# Editing a nanobody against LolB

The target was LolB from Hydrogenophilus, an outer-membrane lipoprotein. The site was a set of β-strands and adjoining loops, where small and hydrophobic side chains lay among charged ones.

Target sequence: MNRQGSDRLGTSLFGLTRLRLAWAVRVRWRVALLGLLATGIAGCSSFPSPPPRRVDSTSPASVAAIPVRFYVEGRFAAQHEAEGISGRFVWQRTAPHQETWQLISPTGNEVAQLTVTGHDATLTVPGQPSRTAPNPETLVEPLLGFALPPWTTWRAALWGWRPVDTNPPAVEPVAHESTHALGWTWRWSDRDPNGWPRRIEISRGDTRLILVVETRQGSES

Starting nanobody, 123 residues: QVQLQESGGGLVQAGDSLRLSCAASGRTIRDYSMGWFRQAPGKEREFVAASALLDYYADSVKGRFTISRNNAKNTVYLQMNSLKPEDTAVYYCVAADIFDNGGVRYPDEYEYWGQGTQVTVSS

Predicted starting complex, target first:
């Protein structure tokens, strides 16, 4: 009895979370399956522009504090090995310890929403049940198919703060053009007077991510 | 608008090397996926190489061709070594905004196309 036909196992399901999910997310972003769920976030932005950063003449170049409330939007591209994804993002902090991220396809449809409330994160992907975890990384990394830097350092780096190789990892409000920390290369460019970058690039081996910030709005109060 | 001008094509013998250049104008290529496609007579356009966030190669050219770019000169290059008669084609430089290109191997992902340069490899 010949069994060679059964040896073509569709074990693609075992690799689905990393390689096929990243591919499937890229395809779904191009097709756009569900409507926008974060209408309140987009329509509720009333944050003032942050004040210009004062020139620091007595210390190393510094980066202004992250606003207490903010609205940030821009564009992103990520590539891991031969697969890439791109689109727009909206990142908003509306209250202490409450942030949302929306990933939006190039055609304008929301493809994922991440809500971080205190110590919990919730990921919503159209057509899938919501998932909750204490660390956003555990929700986002399976969606992307590759690892990200620790969430707290990643967030601060988007405001141009420098990650530092400490245990636990830390961030410093010091402006650098580039640094290597936590196994990643981080690059910041086109900083405004507050030291906040328009362009953020991170890379490690076959993984590269770029964000270009188009809007920053926020306040200290 | 991005405008692309290829150069460096020609007639060579099998085993020779050739370097294609593509000068871009209108916008900096810093935020563009840049690449090369080729079309042999009677065949569909075929992906050759791309310089995006990373570099990508078709299996048929991997190890023989090298893509590179110089953003300051707004130029992308294709170094072609160990050329074979099967490499004979019109080579097109392509560009797409990196934030709108989801697949570097697909021709429909590229908004801008050069006029092409002929590469002929004789046996």
């Amino acid at each position: 009895m010949n069994r060679q036909g059964s040896d073509r196992l569709g074990t693609s399901l075992f690799g689905l979370t990393r390689l096929r999910l990243a591919w499937a997310v890229r395809v779904r972003w191009r097709v756009a399956l569900l409507g926008l769920l974060a209408t309140g976030i987009a329509g509720c932005s009333s944050f003032p522009s942050p004040p210009p950063r004062r020139v620091d003449s007595t210390s190393p170049a510094s980066v202004a504090a992250i606003p207490v409330r903010f609205y940030v939007e821009g564009r992103f591209a990520a590539q891991h090995e031969a697969e890439g994804i791109s689109g727009r993002f909206v990142w908003q902090r509306t209250a202490p310890h409450q942030e949302t991220w929306q990933l939006i396809s190039p055609t304008g449809n929301e493809v994922a929403q991440l809500t971080v409330t205190g110590h919990d994160a919730t990921l919503t992907v159209p057509g899938q049940p919501s998932r909750t975890a204490p660390n956003p990384e555990t929700l986002v990394e399976p969606l992307l198919g590759f690892a990200l830097p620790p969430w707290t350092t990643w967030r601060a780096a988007l405001w141009g703060w420098r990650p530092v190789d400490t245990n636990p990892p830390a961030v410093e409000p010091v402006a650098h053009e580039s640094t290597h920390a936590l196994g990643w290369t981080w690059r910041w460019s086109d900083r405004d007077p507050n030291g906040w970058p328009r362009r953020i690039e991170i890379s490690r081996g076959d993984t590269r991510l770029i964000l270009v910030v188009e809007t920053r709005q926020g306040s200290e109060s | 608008q991005v405008q692309l001008q290829e150069s460096g094509g020609g007639l060579v013998q099998a085993g020779d090397s050739l370097r294609l250049s593509c000068a871009a104008s209108g916008r900096t290529i810093r935020d563009y996926s840049m690449g090369w496609f080729r079309q042999a007579p009677g065949k569909e356009r075929e992906f050759v190489a791309a310089s995006a966030l990373l570099d990508y190669y078709a299996d048929s050219v991997k190890g023989r061709f090298t893509i590179s770019r110089n953003n300051a000169k707004n130029t992308v290059y294709l170094q072609m070594n160990s050329l074979k008669p099967e490499d004979t084609a019109v080579y097109y430089c392509v560009a797409a905004d990196i934030f709108d290109n989801g697949g570097v191997r697909y021709p429909d992902e590229y908004e801008y196309w050069g006029q092409g340069t002929q590469v002929t490899v004789s046996s």

Every structure and every effect on binding described here came from computation rather than experiment. Numbering runs sequentially along each chain, without an antibody scheme.

At the start, the binder's CDR1 lay against target Asp190 and Arg199, CDR2 around target Gln79, and CDR3 beside target Arg75 and Ser86.

## Round 1: Y56N

Binder Tyr56, in CDR2, lay against target Gln79, Glu81 and Ala82, hydrogen-bonding to Gln79 and the Glu81 backbone. As long as Y56N was included, the binder was predicted to outbind the starting design, so this became the current lead.

Asn56 touched target Ala82 and hydrogen-bonded to its backbone, while binder Leu54 gained contact with target Gln79. The shorter side chain may have let CDR2 settle closer.

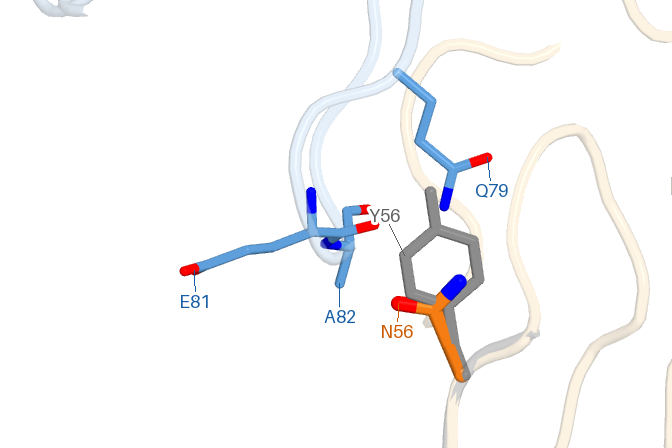
Y56N by target Gln79, Glu81 and Ala82, with the old binder overlaid on the new pose, the old side chain gray, the new orange and target residues blue. In every panel, a dashed line is a polar contact in that particular model; only those that persist from model to model count as bonds in the text.

## Round 2: Y106F

Binder Tyr106, in CDR3, only grazed target Glu83. With Y106F, predicted binding stayed about where it was, and the edit was set aside.

Phe106 made no lasting contact, although the backbone of binder Asn101 gained a hydrogen bond to target Ser86. The hydroxyl apparently contributed little.

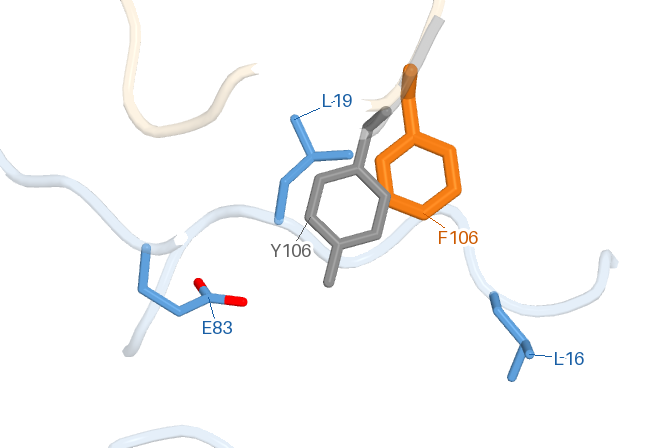
Y106F with target Leu16, Leu19 and Glu83.

## Round 3: R30S and N56F

Binder Arg30, in CDR1, sat near the like charge of target Arg199, and binder Asn56 bonded to the backbone of target Ala82. According to the prediction, R30S with N56F made the binder far worse at holding the target, and both were dropped.

The variant could not be placed reliably. Phenylalanine cannot make asparagine's side-chain hydrogen bond, but either edit could have been responsible.

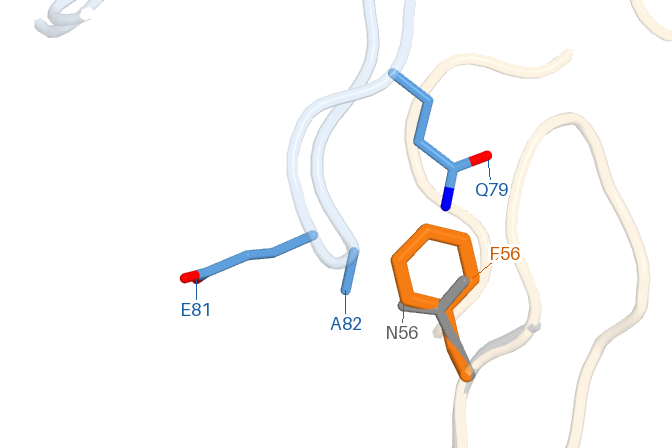
N56F overlaid on the earlier pose, beside target Gln79, Glu81 and Ala82.

## Round 4: L53Q

Binder Leu53, in CDR2, nestled among target Ala77, Ala78, Gln79, Arg208 and Ile210, its backbone bonding to Gln79 and Arg208. With L53Q included, the binder was expected to fall far short of the current lead, so leucine stayed.

No convincing pose emerged. Glutamine probably put an amide into a largely nonpolar contact, where shedding its water would be costly.

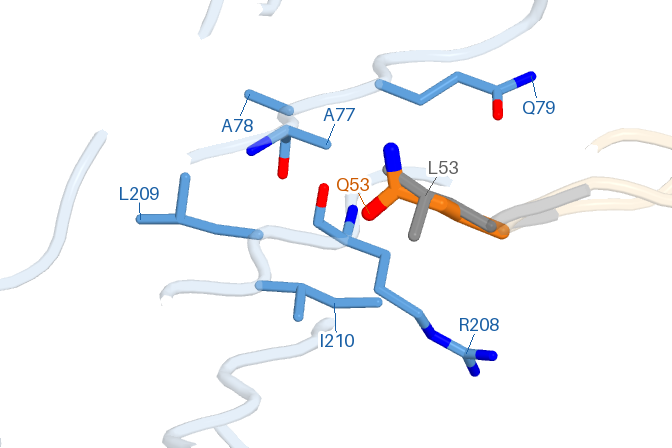
L53Q with target Ala77 to Gln79 and Arg208 to Ile210.

## Round 5: L54Q and G102S

Binder Leu54 rested on target Gln79, Asp206 and Arg208, with a backbone hydrogen bond to Gln79. In CDR3, Gly102 paired backbone to backbone with target Gly84. Under L54Q and G102S together, modelled binding dropped sharply, and neither was kept.

The pose was uncertain. Lost hydrophobic packing and crowding at the glycine were both plausible, and this round could not separate them.

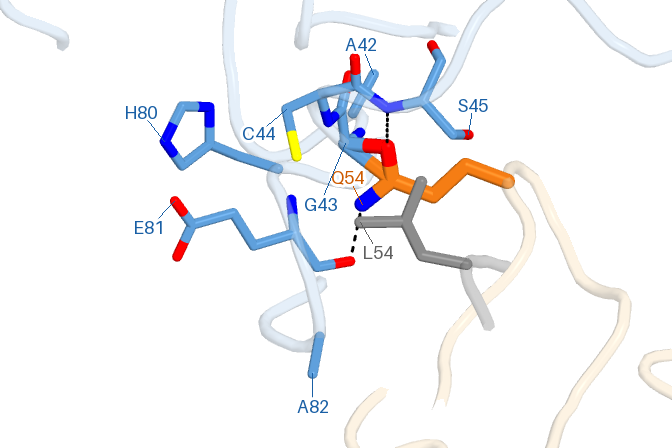
L54Q with target Ala42 to Ser45 and His80 to Ala82.

## Round 6: F99D

Binder Phe99, in CDR3, covered target Arg75, Phe76, Ala77 and Val212, and its backbone bonded to target Ser86. The prediction was that F99D left the binder with a far weaker hold, and it was rejected.

There was no dependable pose to inspect. Aspartate might have paired with target Arg75, but presumably could not replace the ring's broad nonpolar surface.

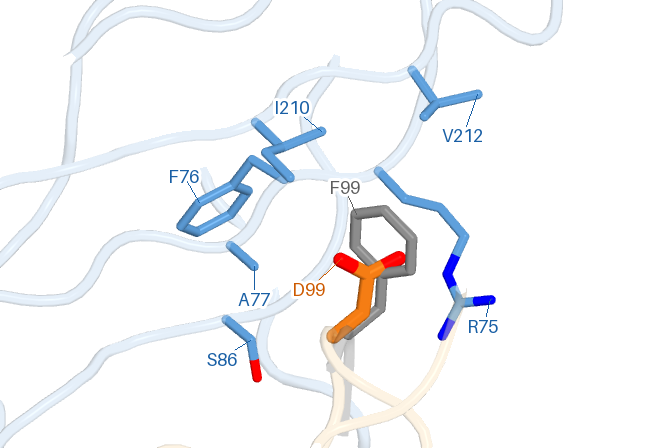
F99D overlaid on the earlier pose, with target Arg75 to Ala77, Ser86, Ile210 and Val212.

## Round 7: D108I

Binder Asp108, in CDR3, had no consistent partner on the target. Carrying D108I, the binder was predicted to track the current lead closely, and the lead stood.

The pose moved, but Ile108 found no stable contact either, which probably explained why so large a chemical change was tolerated.

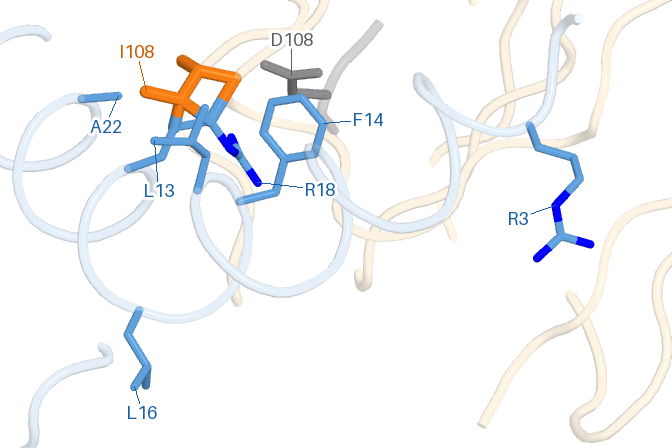
D108I with target Arg3, Leu13, Phe14, Leu16, Arg18 and Ala22.

## Round 8: L54D

This edit changed only binder Leu54, which lay on target Gln79, Asp206 and Arg208. Computed binding went down steeply with L54D, and the edit was discarded.

No pose could be trusted. Aspartate likely gave up packing while bringing a negative charge near target Asp206. A need for hydrophobic bulk here would also fit round 5.

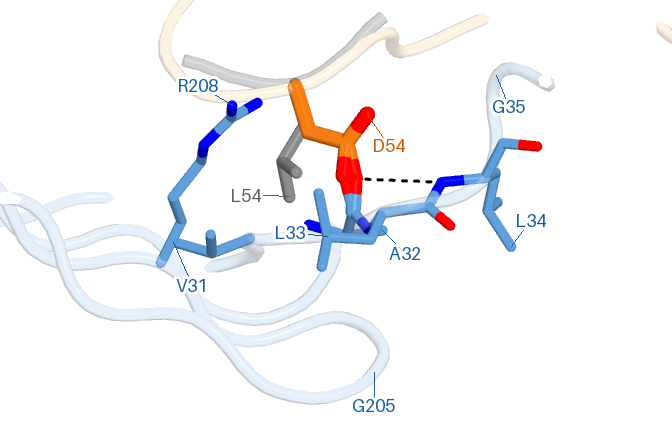
L54D with target Val31 to Gly35, Gly205 and Arg208.

## Round 9: D31F

Binder Asp31, in CDR1, formed a salt bridge with target Arg199. According to the prediction, D31F made the binder much worse at holding on, so aspartate remained.

The variant had no well-defined placement. Losing the charge pair was the simplest explanation, though the ring's bulk may also have mattered.

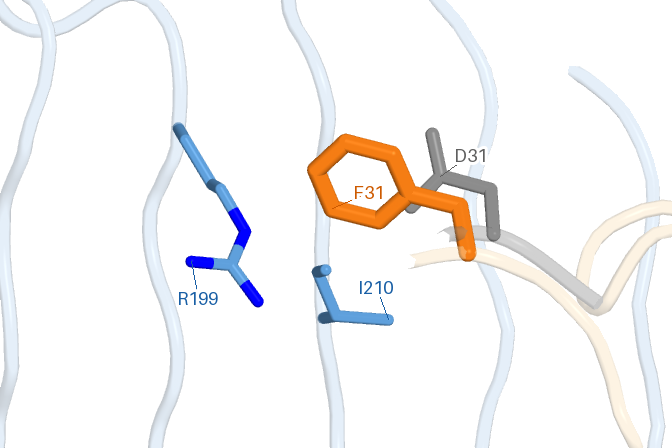
D31F with target Arg199 and Ile210.

## Round 10: F99H and Y110F

Binder Phe99 lay across target Arg75, Phe76, Ala77 and Val212, whereas Tyr110, also in CDR3, had no regular contact. With F99H and Y110F included, the binder was predicted to underperform the current lead by a wide margin, and both were dropped.

The pose was unresolved. Round 6 made the smaller, more polar histidine the natural suspect, but neither edit was tested alone.

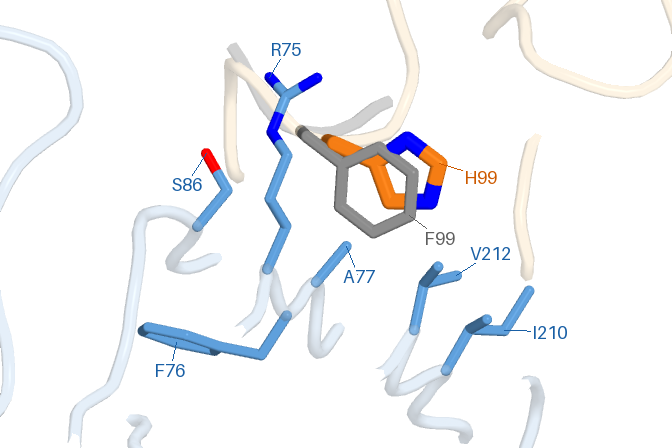
F99H overlaid on the earlier pose, with target Arg75 to Ala77, Ser86, Ile210 and Val212.

## Round 11: G103N and Y106F

In the binder's CDR3, Gly103 brushed target Ala82 and Tyr106 brushed target Glu83. Predicted binding went up with G103N and Y106F, and both joined Y56N in the current lead.

In a shifted pose, Asn103 packed against target Ala82 and Glu83 and hydrogen-bonded to Glu83, while Phe106 had no settled contact. Since Y106F alone had changed little, the gain probably came from the asparagine reaching this loop.

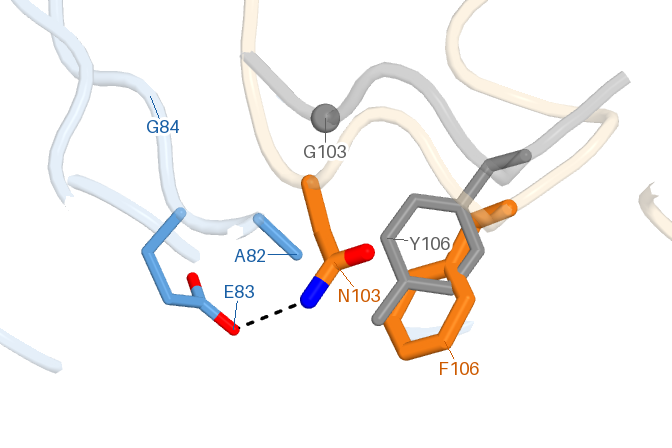
G103N and Y106F with target Ala82, Glu83 and Gly84.

## Round 12: V104S

Binder Val104, in CDR3, leaned on target Ala82, and their backbones shared a hydrogen bond. By the prediction, V104S made the binder far poorer at gripping the target, and valine was retained.

The binder shifted, leaving Ser104 without a stable contact and binder Asn103 detached from target Ala82 and Glu83. A salt bridge gained between binder Arg30 and target Asp190 did not compensate. Valine, which favors extended backbones, may have kept this stretch aligned.

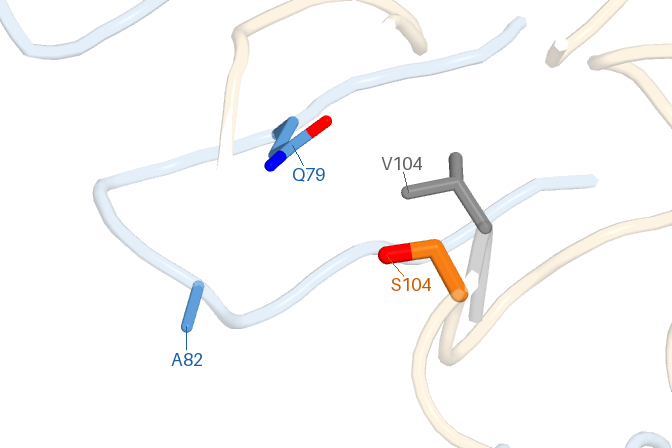
V104S with target Gln79 and Ala82.

## Round 13: G102Y

Binder Gly102 met target Gly84 through a hydrogen bond between backbones. As long as it carried G102Y, the binder was expected to trail the current lead badly, so glycine stayed.

Tyr102 kept that bond, packed against target Ile85 and Ser86, and hydrogen-bonded to Ser86. As the pose moved, CDR2 gained contacts with target Glu81 and binder Arg30 paired with target Asp190, but binder Asn103 lost target Ala82 and Glu83. Making room for the ring seemingly cost more than the new contacts repaid.

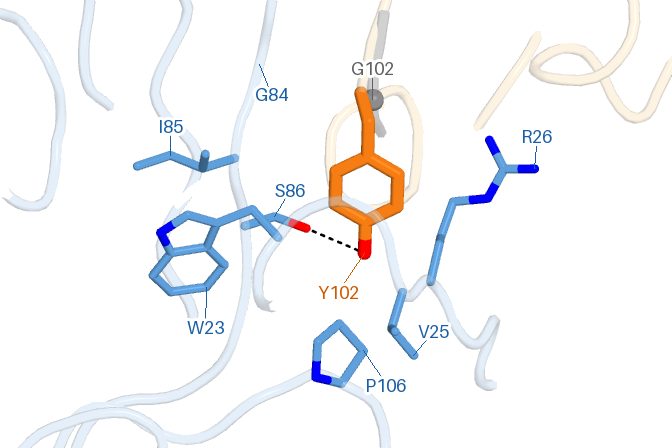
G102Y with target residues including Gly84, Ile85, Ser86 and Pro106.

## Round 14: N101F

Binder Asn101, in CDR3, touched target Gly84, hydrogen-bonded to the backbone of target Ile85, and used its own backbone to bond to target Ser86. With N101F, modelled binding rose, and the edit entered the current lead.

The pose adjusted, and Phe101 lay against target Gly84 and Ser86 without either hydrogen bond. Those small residues probably offered a flat surface that suited a ring.

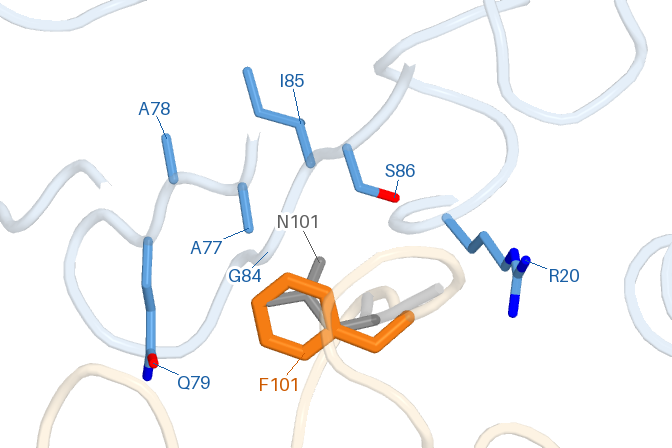
N101F with target residues including Ala77 to Gln79 and Gly84 to Ser86.

## Round 15: R30P and E109D

Binder Arg30 now hydrogen-bonded to target Ser189, formed a salt bridge with target Asp190, and lay against target Arg199 despite their like charges. Glu109, in CDR3, had no persistent contact. According to the prediction, R30P with E109D made the binder worse at holding the target, and neither was kept.

Pro30 only skimmed target Arg199, and Asp109 remained unengaged. Losing the arginine's polar contacts was a likely cause, though the edits were not separated.

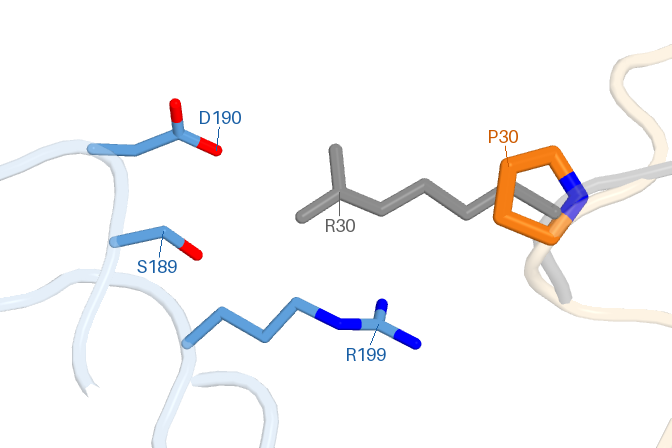
R30P with target Ser189, Asp190 and Arg199.

## The final design and what the target wants

The best design came from round 14 and carried Y56N, N101F, G103N and Y106F. It was predicted to bind far better than the start, with a confidently modelled interface.

Final sequence: QVQLQESGGGLVQAGDSLRLSCAASGRTIRDYSMGWFRQAPGKEREFVAASALLDNYADSVKGRFTISRNNAKNTVYLQMNSLKPEDTAVYYCVAADIFDFGNVRFPDEYEYWGQGTQVTVSS

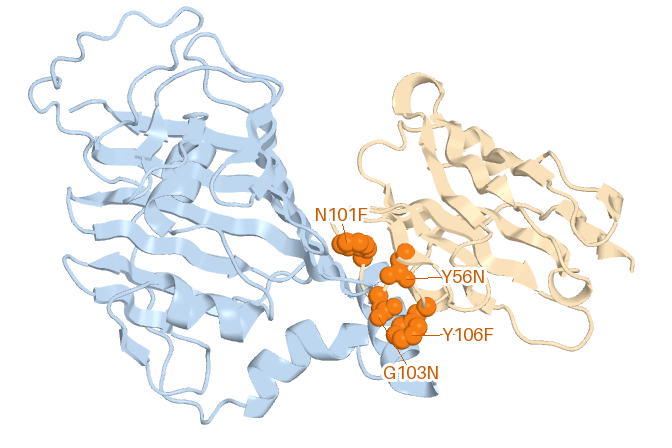
The final complex, with the target pale blue, the binder pale orange and side chains that differ from the start as orange spheres.

The predictions favored a hydrophobic center, with binder Leu53 and Leu54 around target Gln79 and Arg208, and binder Phe99 over target Arg75 to Ala77 and Val212. At one edge, they favored acidic Asp31 on the binder facing target Arg199, and probably basic Arg30 facing target Asp190.

Along target Ala82 to Ser86, they preferred a binder with an aromatic ring at 101, glycine at 102, asparagines for hydrogen bonding at 56 and 103, and valine at 104. Binder positions 106 and 108 tolerated the edits tried.

The predictions argued against polar or charged replacements in the hydrophobic center, and against losing the acid at binder position 31, adding bulk at 102 or putting serine at 104. Extra contacts did not ensure better predicted binding when they came at the expense of CDR3's fit against target Ala82 and Glu83.